# An antibody Fv against a DUF4258 domain protein

The starting design is an antibody Fv set against a DUF4258 domain-containing protein from Negativicutes. Every structure and binding outcome described here is computed, and none is measured.

Target: MYWTEHVGKRLIKRSISPDEVIQVLLHGQIIEHYEDDYPFPSCLSFSMIGTRPLHVVCSIGNGQLFIITAYEPDPTEWDTTFTKRRKEGGLS

Starting design: VH: QVQLQQPGAELVKPGASVKLSCKASGYTDIGEPLNWVKQRPGQGLEWIGNIYEYMDKLNYNERFKSKATLTVDTSSSTAYMQLSSLTSDDSAVYYCARLLAHGTRESYWGQGTLVTVSA VL: EIVMTQAAPSVPVTPGESVSISCRSSKSLLDENGRYYLYWFLQRPGQSPQLLIYRVSKRFSGVPDRFSGSGSGTAFTLRISRVEAEDVGVYYCLQMSQNTSTFGAGTKLELK

Predicted starting complex, target first:
Amino acid sequence: MYWTEHVGKRLIKRSISPDEVIQVLLHGQIIEHYEDDYPFPSCLSFSMIGTRPLHVVCSIGNGQLFIITAYEPDPTEWDTTFTKRRKEGGLS
Amino acid sequence: QVQLQQPGAELVKPGASVKLSCKASGYTDIGEPLNWVKQRPGQGLEWIGNIYEYMDKLNYNERFKSKATLTVDTSSSTAYMQLSSLTSDDSAVYYCARLLAHGTRESYWGQGTLVTVSA
Amino acid sequence: EIVMTQAAPSVPVTPGESVSISCRSSKSLLDENGRYYLYWFLQRPGQSPQLLIYRVSKRFSGVPDRFSGSGSGTAFTLRISRVEAEDVGVYYCLQMSQNTSTFGAGTKLELK
């Protein structure tokens, strides 16, 4: 499992620890697949860590697991289960 | 909604350098690669290079390797492209963009910075 | 270096017509896993480009189904059925391979 200093700094700013990322990857549920991502396919995993919902995006390429990002799902974008996207309004 | 904020214009003299900024804003600023693209007035798009933050990987179009330098400041969520030894051929709009849709929901471009190189 | 060629610099069209825009690569774009990373973008006058099609044939979110993509190897096509006035602009293909990207020169769609 690999993440860069850039990703690490971003996760610290979001108050997400490496242990929490590991828990989502080991015990979480894959809720979306991004088969079309370049250069490698990726997926979105979800788990509750206590009362805290976490999303982790990762990719596997060349025998290495990359942590792309992690975040607490925004309730304006995700439903109350944190597993399905809300339909976007017409604003952009 | 994620946005890429770029200054509107830069006026610079030949031989100088300029450092263009691209600030990501929005709740889910994710680690998708950030790309830089050049467009001269009335011309097509040219890919300059990108940064894959989650892989610490910098990729350049060979034609821009001696012209452009790409960096990222994670603490401010700002990417930079420095253009060196400016000539009139460098006068163009420069876009930053996340070209690849991460799960088909993330494709967005900045509004571009017009760089004018004039004596 | 992979060169992307859009042979037609412009295509005049009447609203309601169907048109095809071609893009050819100097080398096969097939990667070692059987995938093509070929995209289509539209740049409307005075606007930043926007994504239409990814992975040759997949429509980006919010793109009308009158836009479709196809192709393999070195030859790729964007088809627009029932062209509307809002479809005016310059269409670019883009390839991603070997950690680099290359745009085609663009094809301008103009109303007649």

Numbering runs sequentially along each chain and follows no antibody scheme. Binder residues are marked HC (heavy chain) or LC (light chain); unmarked residues belong to the target.

The heavy chain spans a basic helix and a hydrophobic patch of strand. HC Asp29 and HC Glu53 form salt bridges with Arg10 on the helix, while HC Tyr54 rests on Phe66 and Ile68 in the patch. The light chain holds an acidic, aromatic loop: LC Arg55 and LC Lys58 pair with Asp36, and CDR-L3 gathers around Tyr38.

Each round modifies the parent sequence, the best design so far, and is judged against it. Substitutions come in pairs, so their individual effects can only be inferred.

## Round 1: HC L100R and LC Y37R

With HC L100R and LC Y37R, predicted binding is weaker. Both arginines hydrogen-bond to the acidic loop's backbone, and HC Arg100 reaches Asp36 and Tyr38 where leucine had no steady contact. Yet neither forms a salt bridge, and LC Lys58 loses its own with Asp36. The added charges may simply displace existing partners.

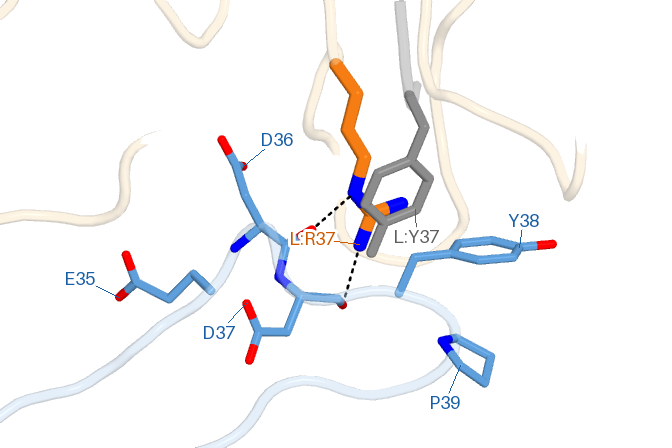
LC Y37R beside target Asp36, Asp37 and Tyr38, with the old side chain gray, the new one orange and target residues blue. Here and below, any dashes link polar atoms that lie close in one sampled model; some don't hold up in repeat predictions, and the text doesn't count them.

## Round 2: HC Y52K and HC E53S

The CDR-H2 pair HC Y52K and HC E53S is disfavored by the calculation. Lysine only grazes Pro39, against which the tyrosine ring lay. Serine keeps the backbone hydrogen bond to Thr4 but cannot form the salt bridge with Arg10. Either loss could account for the result.

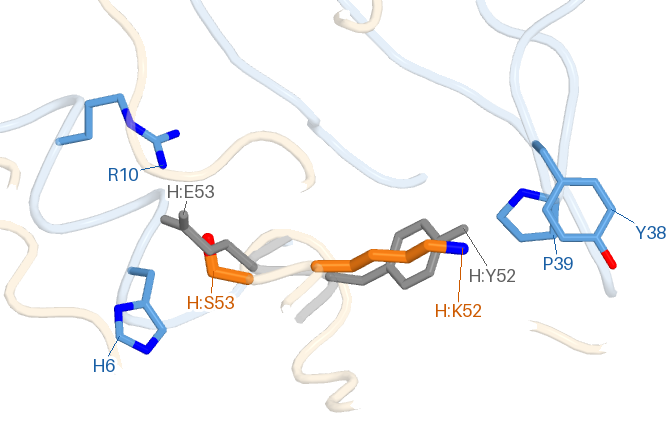
HC E53S and HC Y52K with target His6, Arg10, Tyr38 and Pro39.

## Round 3: HC R105D and LC R35F

Computed binding goes down sharply with HC R105D and LC R35F. In the parent, HC Arg105 of CDR-H3 sits close to the like-charged Arg85, and LC Arg35 of CDR-L1 leans on Pro41. An aspartate facing Arg85 looks complementary, but the variant cannot be placed reliably on the target, so contacts offer no explanation.

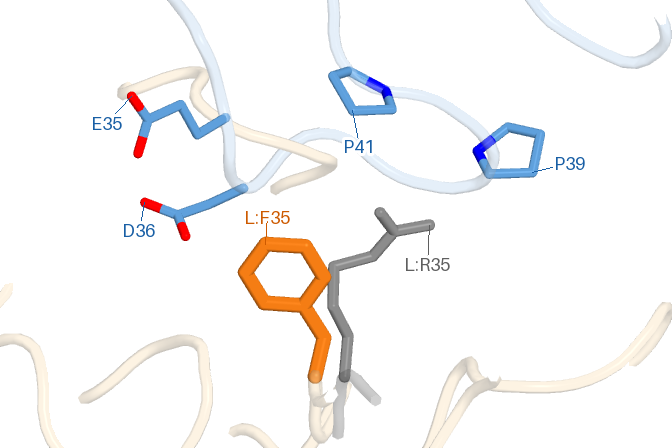
LC R35F, laid onto the parent's pose, near target Glu35, Asp36, Pro39 and Pro41.

## Round 4: HC E53R and LC Y39W

The variant carrying HC E53R and LC Y39W is predicted to bind more weakly. HC Arg53 still touches Thr4 and His6, but the attraction to Arg10 becomes a likely repulsion. LC Trp39 finds no steady partner, whereas the tyrosine at least brushed Tyr38.

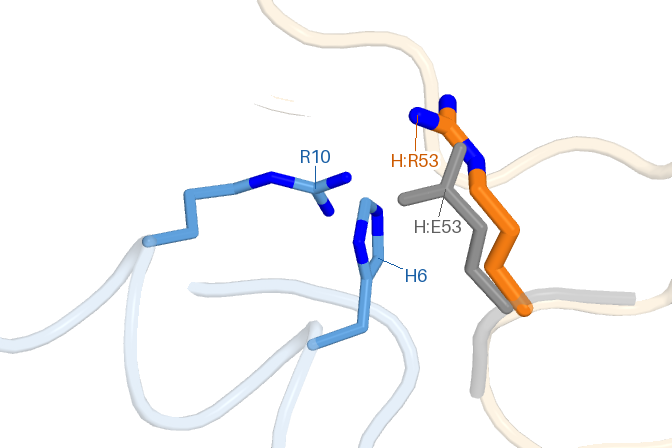
HC E53R beside target His6 and Arg10.

## Round 5: HC Y54K and LC Y37F

When HC Y54K accompanies LC Y37F, the modelled interaction gets weaker. The lysine leaves Phe66 for His6 and Val7, bringing positive charge near Arg10. The pose shifts, and HC Glu53 loses its salt bridge. LC Phe37 lies along the acidic loop without the tyrosine's hydrogen bond to the Asp37 backbone. A cation between a hydrophobic patch and a basic helix is a plausible liability.

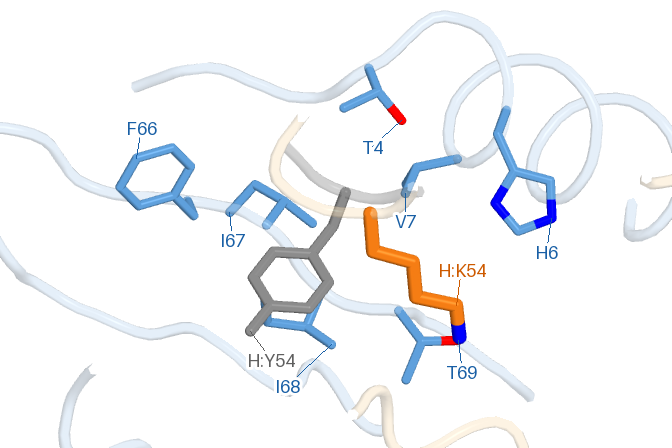
HC Y54K among target His6, Val7, Phe66 and Ile68.

## Round 6: HC P33N and HC E53D

Combining HC P33N with HC E53D makes predicted binding stronger. HC Asp53 keeps the glutamate's contacts with Thr4, His6 and Arg10, while HC position 33 has no steady contact before or after. The gains appear nearby in CDR-H1: HC Tyr27 meets Arg14, HC Asp29 hydrogen-bonds to Thr69, and HC Glu32 reaches Ile68. A shorter acid, or a backbone freed of proline, may let that loop settle closer. Both substitutions enter the parent sequence.

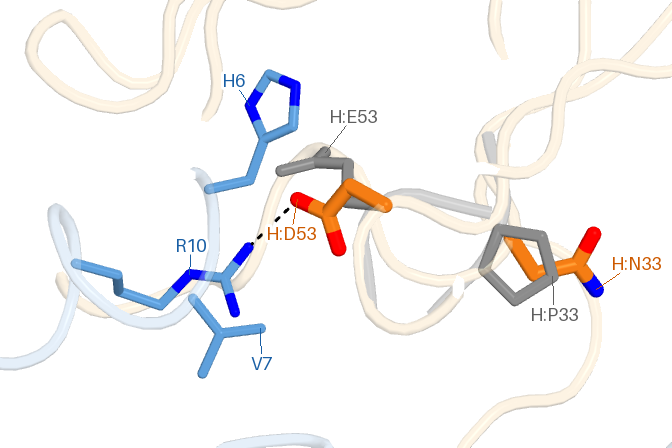
HC E53D and HC P33N with target His6, Val7 and Arg10.

## Round 7: HC M55V and LC Y37W

HC M55V with LC Y37W is strongly disfavored by the calculation. The long, flexible methionine spans Pro39, Phe40 and Phe66, but valine reaches only Phe66. Tryptophan covers more of the acidic loop, yet loses the hydrogen bond to Asp37. HC Tyr52 also leaves Pro39, suggesting a generally looser hold on this loop.

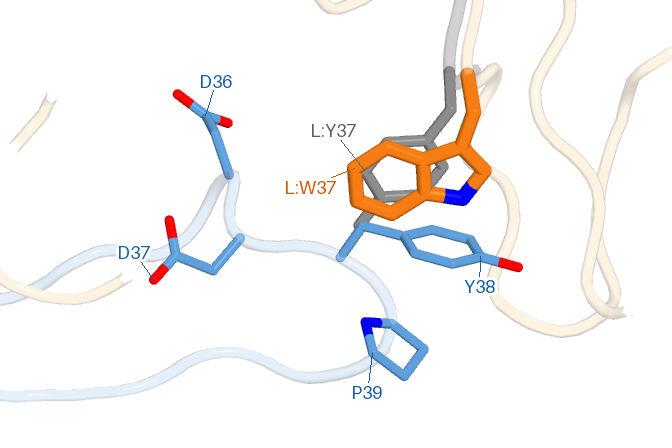
LC Y37W against target Asp36, Asp37, Tyr38 and Pro39.

## Round 8: HC Y27Q and HC Y54M

After HC Y27Q and HC Y54M, computed binding goes down. Glutamine gives up the tyrosine's packing and backbone hydrogen bond with Arg14. HC Met54 keeps Ile68 and adds Val7, a reasonable hydrophobic match, but contacts with Thr4 and His6 are lost elsewhere. The loosened grip on the helix may be the main cost.

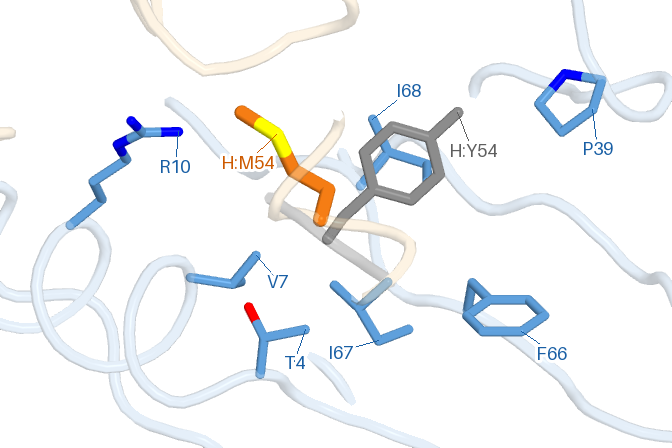
HC Y54M near target Val7, Phe66 and Ile68.

## Round 9: HC Y54W and LC Y37F

With HC Y54W and LC Y37F, the Fv is predicted to bind more tightly. The parent's HC Tyr54 rests on Ile68 alone, whereas the broader indole also covers Pro39, Phe40, Ser59 and Phe66, bridging loop and strands. LC Phe37 stays on Tyr38 but gives up the hydrogen bond to Asp37. Since LC Y37F also appeared in round 5, the tryptophan is the likelier source of the gain, although the parents differ. Both substitutions are carried forward.

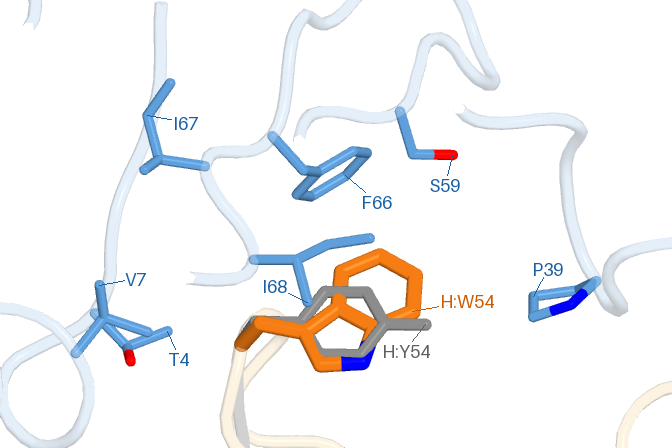
HC Y54W with target Pro39, Ser59, Phe66 and Ile68.

## Round 10: HC Y27L and HC M55R

Introducing HC Y27L and HC M55R weakens the modelled interaction. Leucine holds neither Arg14 nor Tyr71, both of which the tyrosine touched. HC Arg55 retains Phe40 and Phe66 but loses Pro39, and it brings a charge to a nonpolar site that probably suits methionine better.

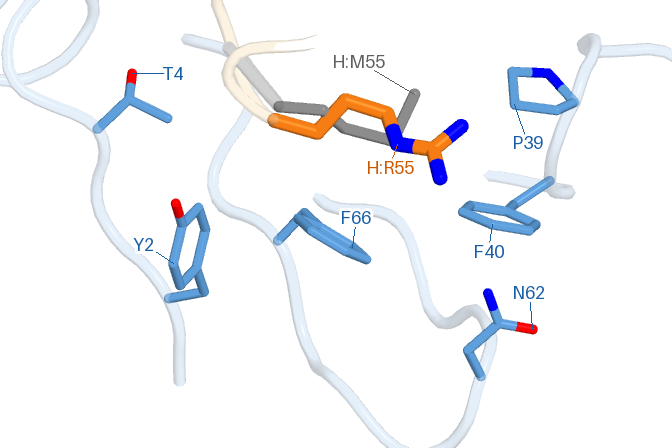
HC M55R near target Pro39, Phe40 and Phe66.

## Round 11: HC Y52D and LC S97D

Predicted binding is far weaker with HC Y52D and LC S97D. In the parent, HC Tyr52 lies on Pro39 and LC Ser97 skims Tyr38. No dependable pose emerges for the variant, so any explanation is tentative: it removes a packing ring and adds carboxylates near an already acidic loop.

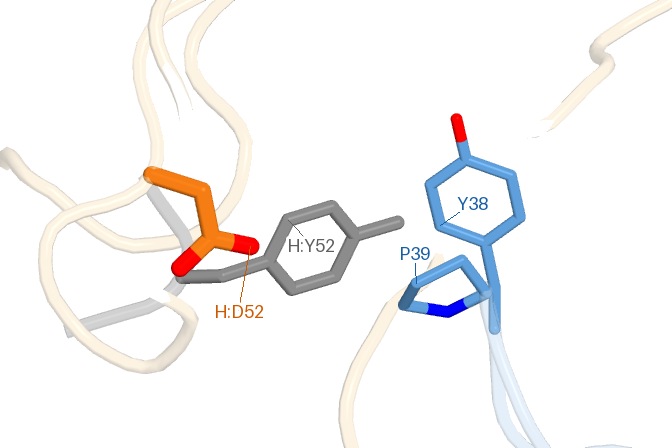
HC Y52D beside target Tyr38 and Pro39.

## Round 12: LC E32S and LC S97N

LC E32S and LC S97N leave computed binding essentially unchanged. LC position 32 has no steady target contact with either residue, and asparagine, like serine, only brushes Tyr38. HC Arg105 trades Arg85 for a salt bridge with Asp37, without evident benefit. The parent sequence stands.

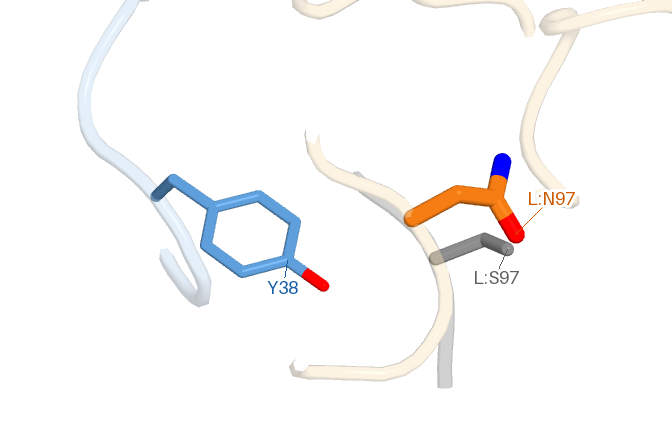
LC S97N next to target Tyr38.

## Round 13: HC E32I and HC R105Q

The pair HC E32I and HC R105Q is favored by the calculation. Isoleucine replaces a charged side chain against the nonpolar Ile68 and extends the packing to Thr69. Glutamine makes no steady contact, but it ends the like-charge encounter with Arg85. Both changes plausibly remove a poorly placed charge, and both join the parent sequence.

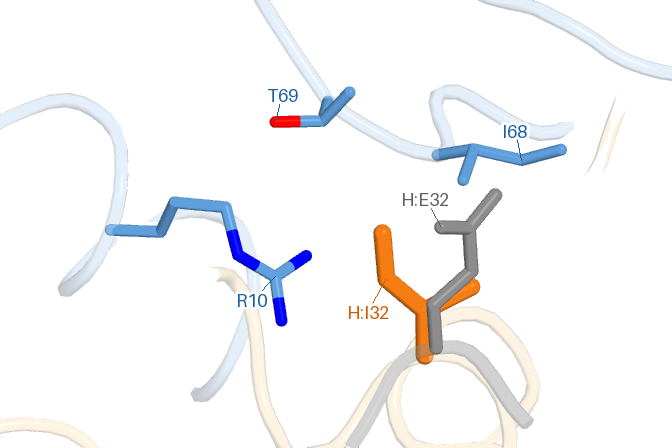
HC E32I with target Arg10, Ile68 and Thr69.

## Round 14: LC F37Y and LC N99D

With LC F37Y and LC N99D, the modelled interaction gets weaker. The restored tyrosine sits on Tyr38 as phenylalanine did, without recovering its hydrogen bond to Asp37. LC Asp99 loses the asparagine's backbone hydrogen bond to Tyr38, perhaps because the acidic loop repels the new charge.

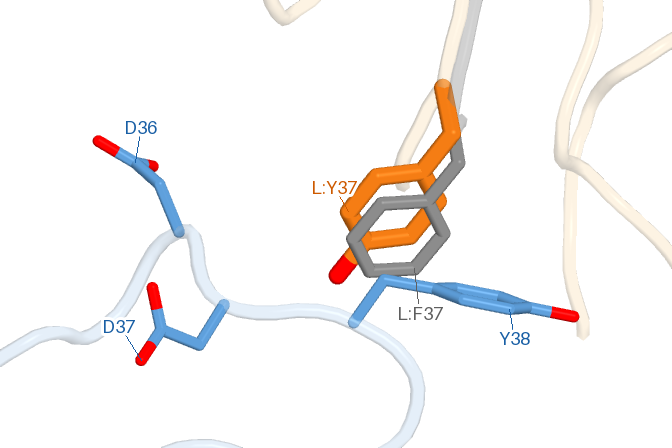
LC F37Y beside target Asp36, Asp37 and Tyr38.

## Round 15: HC H102G and LC Q98L

Computed binding goes down with HC H102G and LC Q98L. The CDR-H3 histidine lies against Asp37 and Ile68, whereas glycine offers only a backbone hydrogen bond to Asp37. LC Leu98 keeps its backbone bond to Tyr38 and adds Pro39, but LC Asn99 loses its bond to Tyr38. The space left by the imidazole may outweigh the new packing.

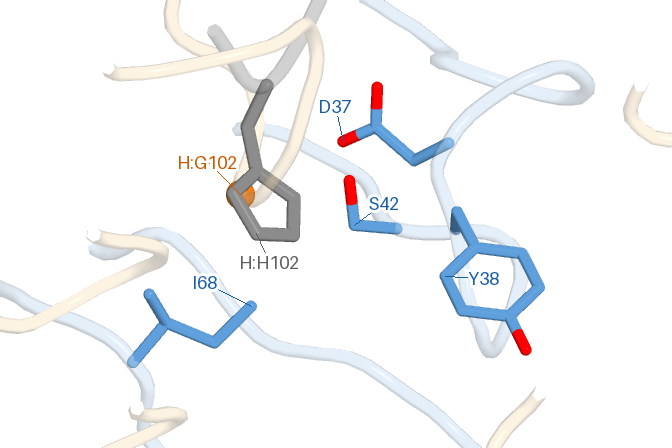
HC H102G among target Asp37, Tyr38, Ser42 and Ile68.

## Round 16: HC Y27F and HC D53E

The variant with HC Y27F and HC D53E is predicted to bind much more weakly. HC Phe27 touches Tyr71 but lacks the tyrosine's backbone hydrogen bond to Arg14. Glutamate reproduces the aspartate's contacts, yet HC Tyr52 loses Pro39, and HC Trp54 and HC Met55 lose Phe40. The longer acid may displace CDR-H2, though the contacts do not fully explain so large a drop.

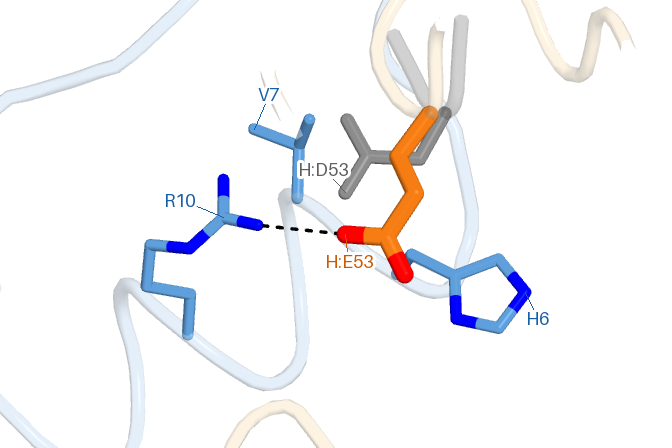
HC D53E with target His6, Val7 and Arg10.

## The resulting design

The best design is that of round 13, carrying HC E32I, P33N, E53D, Y54W and R105Q together with LC Y37F. Its predicted binding is far stronger than that of the starting design, and its interface is modelled with confidence.

Final design: VH: QVQLQQPGAELVKPGASVKLSCKASGYTDIGINLNWVKQRPGQGLEWIGNIYDWMDKLNYNERFKSKATLTVDTSSSTAYMQLSSLTSDDSAVYYCARLLAHGTQESYWGQGTLVTVSA VL: EIVMTQAAPSVPVTPGESVSISCRSSKSLLDENGRYFLYWFLQRPGQSPQLLIYRVSKRFSGVPDRFSGSGSGTAFTLRISRVEAEDVGVYYCLQMSQNTSTFGAGTKLELK

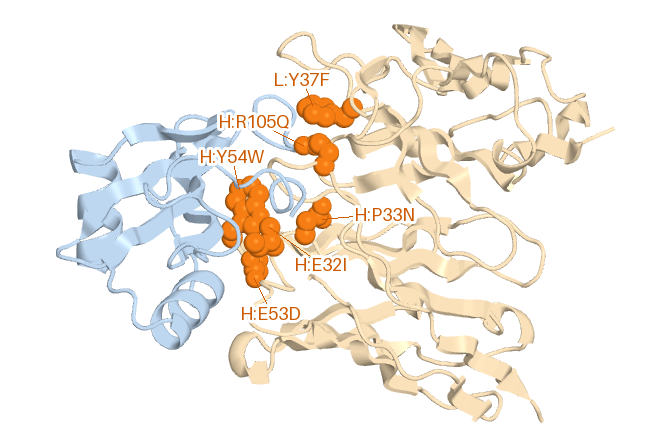
The whole final complex, with the target pale blue, the binder pale orange and side chains that differ from the start as orange spheres.

## What this target wants from a binder

At the basic helix, the predictions favor acids: HC Asp29 pairs with Arg10 and Arg14, and the short HC Asp53 with Arg10. They also favor tyrosine at HC 27, beside Arg14, since every pair that replaces it fares worse.

Across Pro39, Phe40, Phe66 and Ile68, they favor broad, uncharged side chains: HC Tyr52, HC Trp54 and HC Met55, flanked by HC Ile32 and HC His102.

At the acidic loop, the favored design pairs LC Arg55 and LC Lys58 with Asp36, sets LC Phe37 on Tyr38, and holds that residue through backbone hydrogen bonds from LC Gln98 and LC Asn99. Neutral glutamine suits HC 105.

The calculations argue against cations near Arg10, new acids near Tyr38, extra arginines crowding Asp36, and smaller or charged residues on the hydrophobic patch. Because each substitution is tested with a partner, these preferences remain inferences from predicted binding.